Nanobody variants against the flagellar hook protein FlgE

The target was the bacterial flagellar hook protein FlgE.

Target sequence: MNSFSTALEVTSDNVANTGTTAFKSNAARFGDMVSSYYNTQSKDTDRRGAGSVALGVATDFAQGSFSTTTSWSDMAINGQGYFAVAKISLDDSGAATVNGQTFYTRDGSFHVDKSGYLVNYQGYAVLGADGQPIRVEATPNSPSHTNFYVDNKGQIWGYPTDTTLSTDPEMIGNPVKIVIFPNEGGLIRKGGNLYSVGPESKSPIDVTNNETLRGDIAGYTLEGSNVDLAKEMVNMIIYQASYNANSKSITTARDMLDTTINLVR

Starting nanobody, numbered sequentially rather than by an antibody scheme: QVQLVESGGGLVQAGGSLRLSCAASGSISIDNFMGWYRQAPGKQRELVATIMSYGQTIYADSVKGRFTISRDNAKNTVYLQMNSLKPEDTAVYYCRHIELVSGKPIKYWGQGTQVTVSS

The two are predicted to dock like this:
């Protein structure tokens, strides 16, 4: 196992995702992989044979920078929290039910689908505080509201298209569900900027109605990648040099050991 | 108790300018919904301009290009700059805030300030 080859792959992946919405950079951690390797072997006492291996890959969950967009349904969380999304099934009346696992994401690039539900690009519906998919418009062919926005608590508002009764914005559905995790490092990356609960992350804590713990939600905003491209390129150079040096050191140490054994004979 | 206090209304000649201010009391954050509405005599109250928590603005078609809504979060104050005023802009102008309390929208109006545009 080559620890620095893993580090180079991680750094390359970070660079490739510099432009990916809400991407969280990864870093190689050289101690964790060695511990994992030793823990999975039998009770044999010779653990020195593992050699130099990468410790593992850890995700940096630091918040990325924000950029303003032209879509009200692009959302970012300023502070702690994750959006909850789930796959849905539609019945004959167009009503949705959750039909799969809930995933968690910082990627708030959402839009309204043809059935009026707030979804991500994969078609996963954004869940509200009640754990149900948020339906922005039940009659998409004859919209009841326009000029939507999201307040800092995650509540969607819209102005009625028929102004004869009211010109006030009206609440649309329940607030967007926001959760936090006791240990973010335990989240399992599922692709598409989605995370699932892992054994070490513990159960999600619903903070939708807890303004102390929940970050503020911003519409017309997307969280960018937290990748620092210049830093990642410097790391590539360092890891390439370390890879080359480590390969030579291993070969040289093996040769010196062989030579020492032969002299003792 | 939440209070909205308007100021800056008055009498102005057509083509003139006025700047309305709405100061919100300390328990309210103006970085949520804040808006200006107006009501001419015998007419329904209508939206003039709103500023959303992310700086996005909405203007009624009748005032677009002439009015500008802005806010100063440090002073907890929303402004409506009204330029090129017309007699049809004559109305009582109200400041409006809407917030959620226990899942219900609570709506706040200011007292209103009279704007009169003479021809």
């Amino acid at each position: 196992m080559n620890s620095f080859s893993t580090a180079l792959e991680v750094t390359s992946d970070n660079v490739a995702n510099t432009g990916t919405t809400a991407f969280k950079s990864n870093a190689a951690r050289f101690g964790d992989m060695v511990s994992s390797y030793y823990n999975t072997q039998s009770k044999d006492t010779d653990r020195r044979g593992a050699g130099s291996v990468a410790l593992g890959v850890a995700t940096d969950f630091a918040q990325g920078s924000f950029s303003t967009t032209t879509s009200w349904s692009d959302m970012a969380i300023n502070g702690q929290g994750y959006f909850a999304v789930a796959k849905i099934s539609l019945d004959d009346s167009g009503a949705a039910t959750v039909n799969g696992q809930t995933f968690y994401t910082r990627d708030g690039s959402f839009h309204v689908d043809k059935s009026g539900y707030l979804v991500n690009y994969q078609g996963y519906a954004v869940l509200g505080a009640d754990g149900q998919p948020i339906r922005v418009e039940a009659t998409p062919n004859s919209p009841s509201h326009t000029n939507f926005y999201v307040d800092n608590k995650g509540q969607i508002w819209g102005y009625p298209t028929d102004t004869t009764l009211s010109t006030d914005p009206e609440m649309i559905g329940n607030p967007v569900k926001i959760v936090i995790f006791p240990n973010e490092g335990g989240l399992i990356r599922k692709g598409g900027n989605l995370y699932s609960v892992g054994p070490e992350s513990k159960s999600p804590i619903d903070v939708t109605n807890n303004e102390t713990l929940r970050g503020d939600i911003a519409g017309y905003t997307l969280e960018g990648s937290n990748v620092d491209l210049a830093k990642e390129m410097v790391n590539m150079i360092i890891y390439q040099a370390s890879y080359n040096a480590n390969s030579k050191s291993i070969t040289t140490a093996r040769d010196m050991l062989d030579t020492t054994i032969n002299l003792v004979r | 108790q939440v209070q909205l206090v308007e100021s800056g209304g008055g009498l102005v000649q057509a083509g003139g300018s006025l700047r309305l201010s709405c100061a919100a009391s300390g328990s309210i954050s103006i970085d949520n919904f804040m808006g200006w509405y107006r009501q001419a005599p015998g007419k329904q109250r209508e939206l003039v301009a709103t500023i959303m928590s992310y700086g996005q603005t909405i203007y009624a078609d009748s005032v677009k290009g002439r009015f500008t809504i802005s806010r100063d979060n440090a002073k907890n104050t929303v402004y409506l700059q009204m330029n090129s005023l017309k007699p049809e802009d004559t109305a009582v102008y109200y400041c409006r805030h809407i917030e959620l309390v226990s899942g219900k929208p609570i709506k706040y109006w200011g007292q209103g300030t009279q704007v009169t545009v003479s021809s």

Every structure and binding outcome here came from computation, and none was measured.

1. For Asn32Glu + Ile58Asp, predicted binding weakened relative to the starting design, which remained the incumbent. In CDR1, Asn32 had hydrogen-bonded to target Asn152, and in CDR2, Ile58 had rested against target Asn147 and Tyr159. The variant could not be placed reliably on the target. A carboxylate may be a poor substitute for a hydrophobic side chain beside an aromatic ring, but either change could have been responsible.

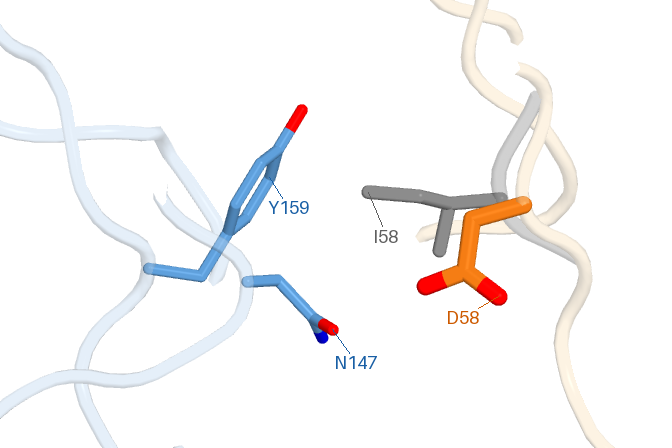
Ile58Asp overlaid on the earlier pose, with the old side chain in gray, the new one in orange, and target Asn147 and Tyr159 in blue. In every panel, a dashed line is a polar contact in that particular model; the text follows the consensus of the predictions, so the two can differ.

2. The predicted verdict on Tyr54Lys was favorable, and this variant became the incumbent. Tyr54 in CDR2 had lain against target Ile217 and Ala218, hydrogen-bonding to the Ile217 backbone. The lysine only grazed target Tyr149, Ala218, Gly219 and Thr221, but the pose shifted. Binder Asp31 gained hydrogen bonds to target Tyr149 and the Asn152 backbone, plus contact with Asp151, while binder Leu47 and Ile98 lost target Tyr159 and Trp157, respectively. The benefit probably owed more to this repositioning than to the lysine's own contacts.

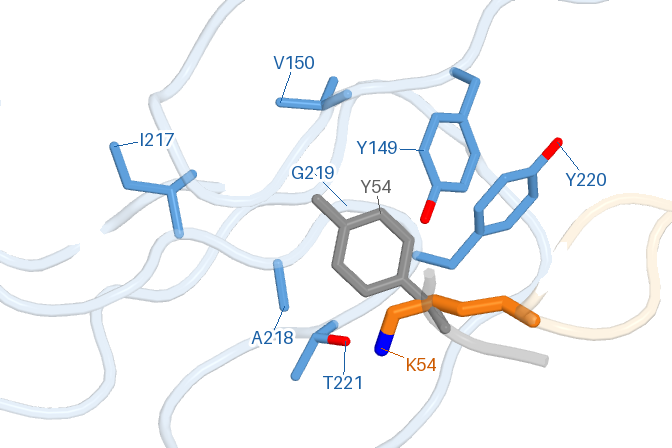
Tyr54Lys beside target Tyr149 and the stretch from Ile217 to Thr221.

3. Ile98Asn drew a computed call of far worse. Ile98 in CDR3 had sat against target Asp168 and Pro169, and with asparagine no dependable pose emerged. As the only change, it suggests that the target's proline ring needs a nonpolar partner, which a polar amide of similar size cannot supply.

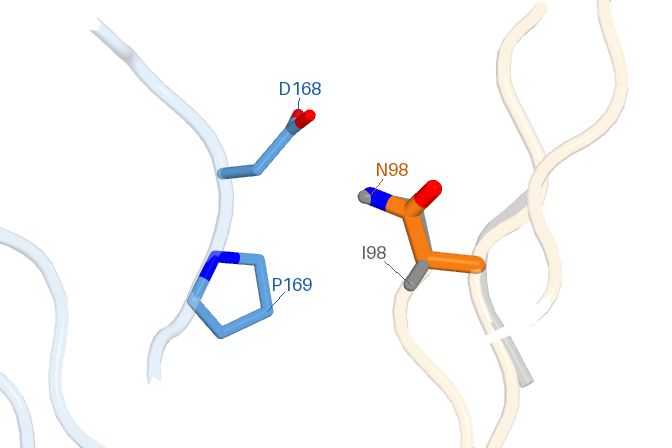
Ile98Asn overlaid on the earlier pose, with target Asp168 and Pro169.

4. Leu100Trp + Lys107His left the binder's predicted hold much looser than the incumbent's. In CDR3, Leu100 had contacted target Tyr149 and Trp157, and Lys107 had formed a salt bridge with target Asp168. The variant's placement was uncertain. Tryptophan may have crowded the aromatic patch, and a mostly neutral histidine would replace lysine's charge poorly, but the two effects were not separated.

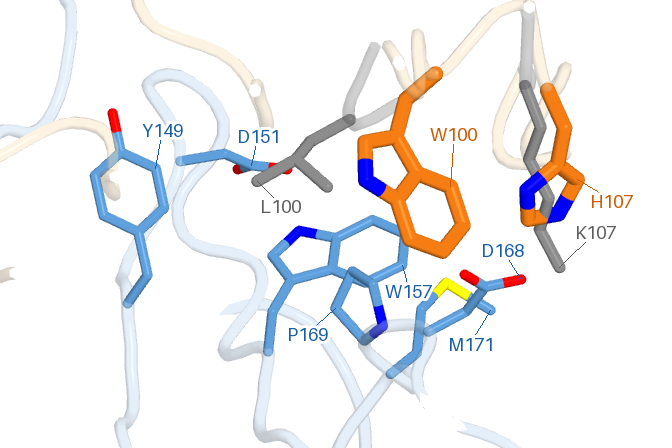
Leu100Trp + Lys107His on the earlier pose, near target Tyr149, Trp157 and Asp168.

5. With Lys54Arg + Ile58Val, predicted binding improved, and both changes were carried forward. Where lysine had made only glancing contact, Arg54 lay against target Tyr149 and Ala218 and hydrogen-bonded to Tyr149 and the backbones of Val150 and Ile217. The shorter Val58 kept target Asn147 but lost Tyr159, and binder Ser53 lost a hydrogen bond to target Tyr149. Arginine's several hydrogen-bond donors offer a plausible explanation, although that change was not tested alone.

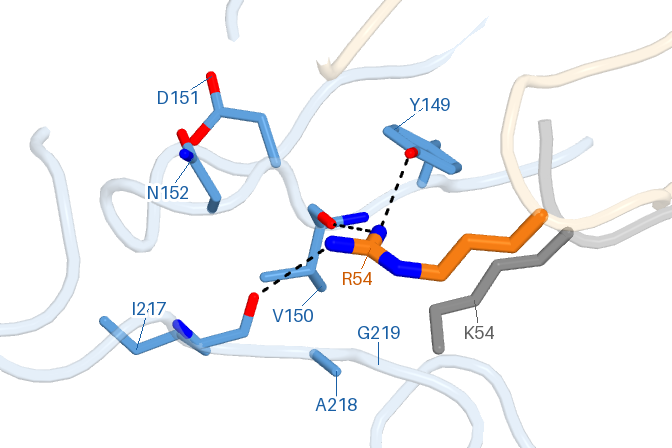
Lys54Arg among target Tyr149, Val150, Ile217 and Ala218.

6. For Ser53Pro + Arg54Tyr + Ile98Val + Ser102Asp, the modelled verdict was strongly unfavorable. Binder Ser53 had only brushed target Tyr149, as Ser102 had target Lys153 and Pro175. The other two changes removed the hydrogen-bonding arginine and shortened the side chain facing target Pro169. Those losses seem likelier causes, but with four changes and no trustworthy pose, the blame could not be assigned.

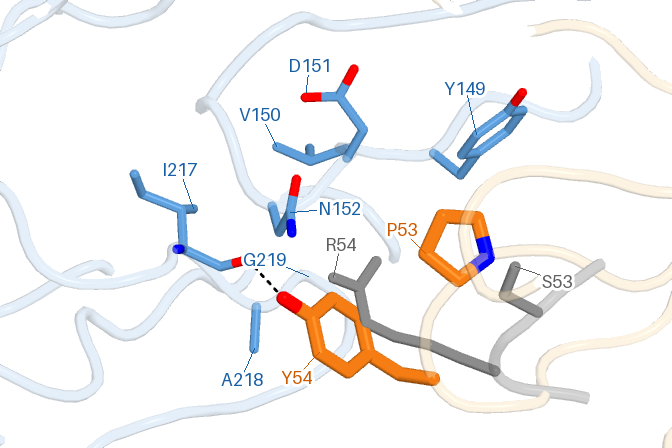
Arg54Tyr and Ser53Pro near target Tyr149, Val150, Ile217 and Ala218.

7. Phe33Tyr + Leu100Val + Val101Lys + Pro105Val was predicted to be far worse. Phe33 in CDR1 had leaned on target Tyr159 and Pro169. In CDR3, Leu100 and Pro105 had both met target Trp157, while Val101 lightly touched target Trp157 and Met171. No convincing complex was obtained. Adding a hydroxyl and a charge while reshaping two nonpolar side chains may have spoiled the fit to this largely hydrophobic surface.

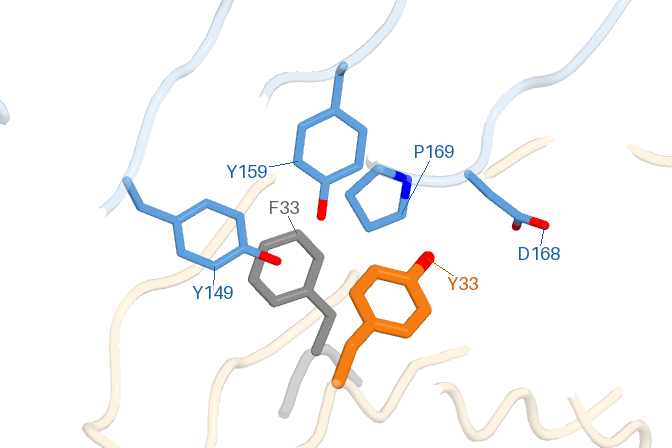
Phe33Tyr with target Tyr149, Tyr159, Asp168 and Pro169.

8. Asp31Asn + Arg54His + Leu100Gln + Gly103Ser greatly loosened the predicted hold. Binder Asp31, Arg54 and Leu100 had all engaged target Tyr149, the first two through hydrogen bonds, whereas Gly103 only skimmed target Met171. The variant had no well-defined pose. Altering three partners of one tyrosine at once may have been too disruptive, since histidine lacks arginine's reach and glutamine is more polar than leucine.

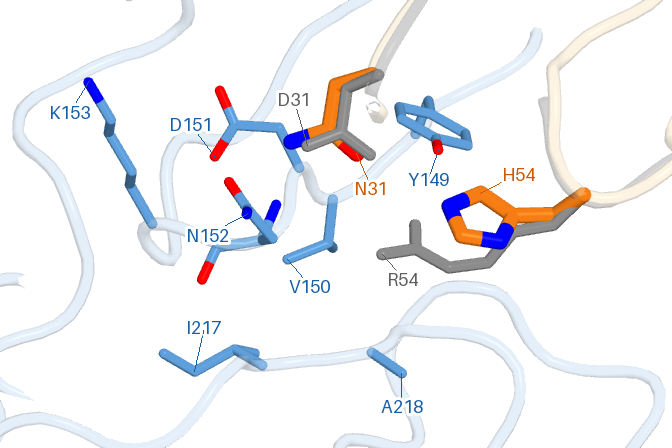
Arg54His and Asp31Asn on the earlier pose, near target Tyr149, Asp151, Asn152 and Ile217.

9. With Arg96Lys + Lys104Arg, predicted binding weakened sharply relative to the incumbent. In CDR3, Arg96 had formed a salt bridge with target Asp168, while Lys104 had no persistent target contact. Both changes preserved charge, yet the variant could not be positioned reliably. Arginine's length and forked end may matter at position 96, though an effect from position 104 was not excluded.

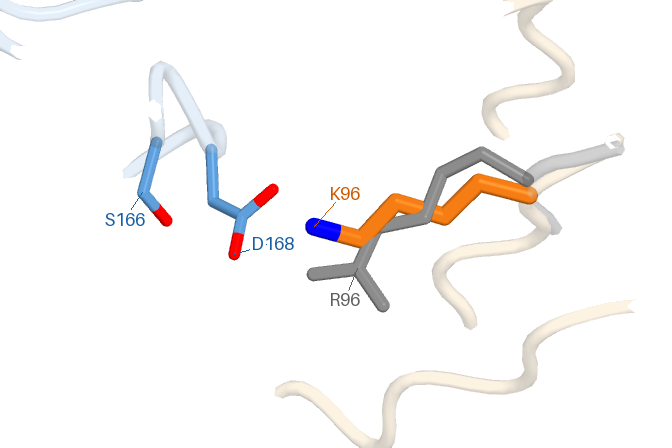
Arg96Lys overlaid on the earlier pose, with target Ser166 and Asp168.

10. The computed verdict on Phe33Gly + Arg54Gln + Leu100Val + Ser102Arg was heavily unfavorable. Glycine removed the ring that had met target Tyr159 and Pro169, glutamine offered fewer hydrogen-bond donors than Arg54, and valine shortened the side chain facing target Tyr149 and Trp157. Arg102 may also have brought positive charge near target Lys153. Any of these could have contributed, and there was no credible pose to distinguish them.

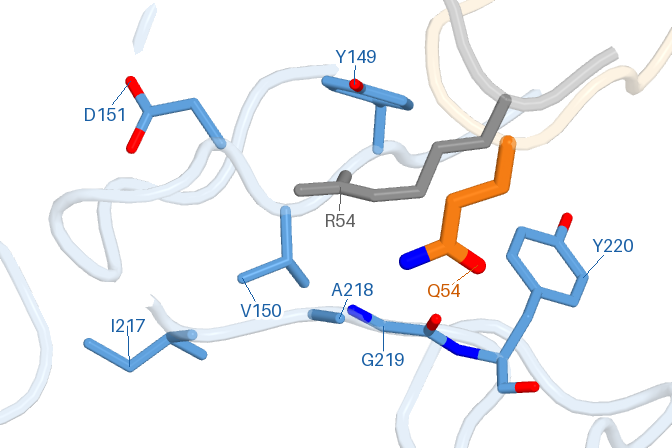
Arg54Gln on the earlier pose, near target Tyr149, Val150, Ile217 and Ala218.

11. Val58Met + Lys104Tyr came out worse in the prediction. Binder Met58 kept the contact with target Asn147 and also reached Tyr159, while position 104 still made no lasting contact. Elsewhere, binder Leu100 lost its packing against target Tyr149. That loss may have outweighed methionine's extra reach, but the contacts did not clearly explain the result.

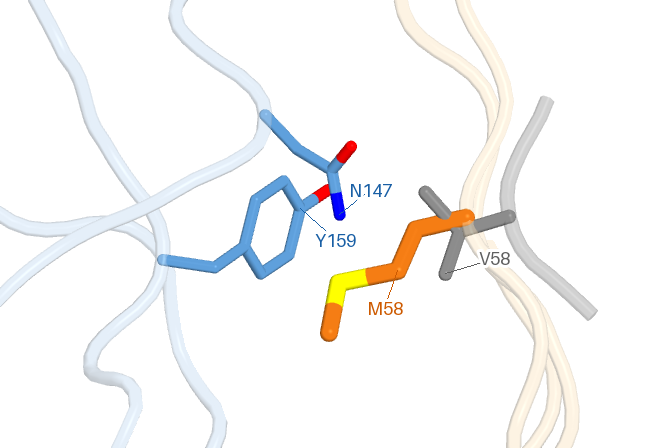
Val58Met with target Asn147 and Tyr159.

12. Arg54Ser + Lys107Tyr left the expected hold far looser than the incumbent's. Binder Arg54 had linked target Tyr149, Val150 and Ile217, and Lys107 had paired with target Asp168. The variant found no reliable placement. Serine is probably too short to span the first site, and tyrosine cannot form a salt bridge at the second, so either change could have been costly.

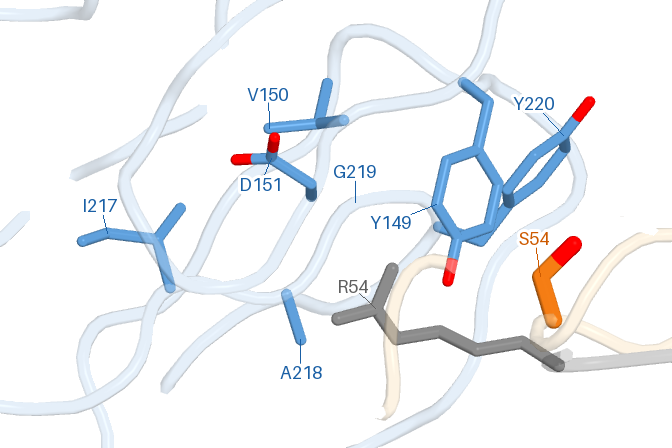
Arg54Ser on the earlier pose, beside target Tyr149, Val150 and Ile217.

13. For Ser53Pro + Val58Ile + Glu99Asn + Pro105Ala, predicted binding improved, and the variant became the incumbent. Pro53 settled against target Tyr149, which serine had only brushed, and the restored Ile58 reached target Tyr159 as well as Asn147. Ala105 kept the contact with target Trp157, and position 99 had no stable contact before or after. Binder Ser102 gained a hydrogen bond to target Glu211, while binder Met52 lost target Tyr149. Closer CDR2 packing may have helped, but no single change could be credited.

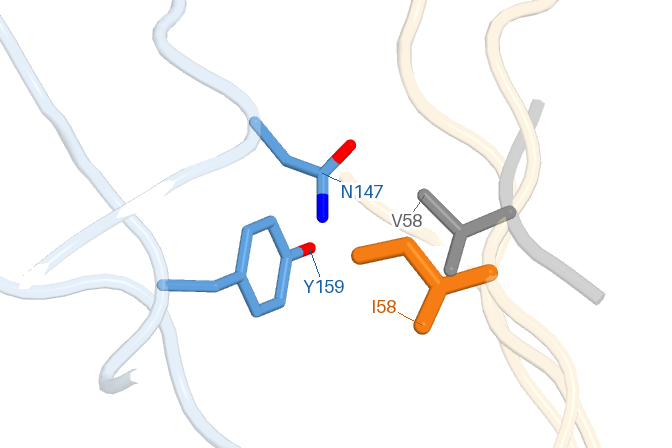
Val58Ile with target Asn147 and Tyr159.

14. On Phe33Tyr + Arg96Lys, the predicted verdict was unfavorable. Tyr33 retained phenylalanine's contacts with target Tyr149, Tyr159 and Pro169, and Lys96 still formed a salt bridge with target Asp168. The losses lay elsewhere: binder Thr50, Ile98 and Ser102 parted from target Tyr159, Asp168 and Glu211, respectively. These conservative changes may have kept their own partners while nudging the surrounding interface out of position.

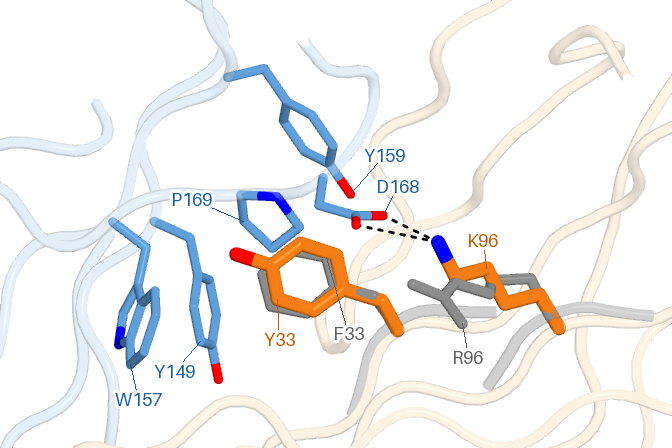
Phe33Tyr + Arg96Lys near target Tyr149, Tyr159, Asp168 and Pro169.

15. Asp31Lys + Phe33Tyr + Thr50Tyr + Gln56Phe received a computed call of far worse. Binder Asp31 had hydrogen-bonded to target Tyr149 and the Asn152 backbone, despite lying near the like charge of target Asp151. In CDR2, Thr50 and Gln56 had contacted target Tyr159 and Tyr220, respectively. The variant's pose was unresolved. Any benefit from reversing the charge may have been outweighed by lost hydrogen bonds or crowding from the new rings.

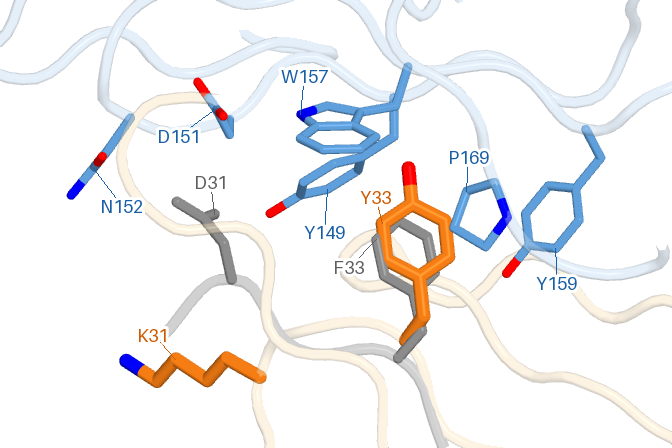
Phe33Tyr and Asp31Lys on the earlier pose, near target Tyr149, Asp151, Asn152 and Tyr159.

The best design overall was variant 13, which differed from the start by Ser53Pro + Tyr54Arg + Glu99Asn + Pro105Ala. It was predicted to bind far better than the starting nanobody, and its interface was modelled with moderate confidence.

Final sequence: QVQLVESGGGLVQAGGSLRLSCAASGSISIDNFMGWYRQAPGKQRELVATIMPRGQTIYADSVKGRFTISRDNAKNTVYLQMNSLKPEDTAVYYCRHINLVSGKAIKYWGQGTQVTVSS

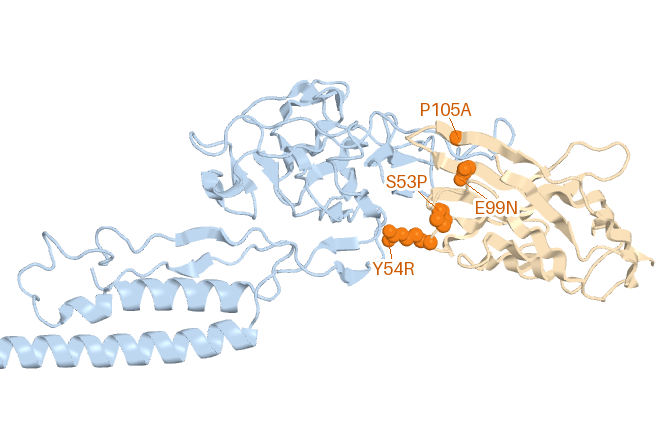
The final complex, with the target in pale blue, the binder in pale orange, and side chains that differ from the start as orange spheres.

The predictions favored a binder that covered target Tyr149, Trp157, Tyr159 and Pro169 with mostly nonpolar side chains: Phe33, Met52, Pro53, Ile58, Ile98, Leu100 and Ala105. The evidence was most direct for a hydrophobic residue at position 98. Beside this patch, they favored positive charge facing target Asp168, supplied by binder Arg96 and Lys107, while framework Tyr37 and Leu47 met target Thr167.

At binder position 54, the predictions favored a long, basic side chain. Lysine outperformed tyrosine, and in the final model arginine hydrogen-bonded to target Thr221 and the Gly219 backbone, having changed partners since its introduction. Small polar binder residues added further hydrogen bonds, Asp31 to target Tyr149 and Asn152, and Ser102 to target Glu211.

The clearest change to avoid was a polar amide at binder position 98. Predicted binding also fell in every variant that replaced Asp31, Phe33, Arg54, Arg96, Leu100 or Lys107, even conservatively, although those changes always came in combination and their individual costs remained uncertain.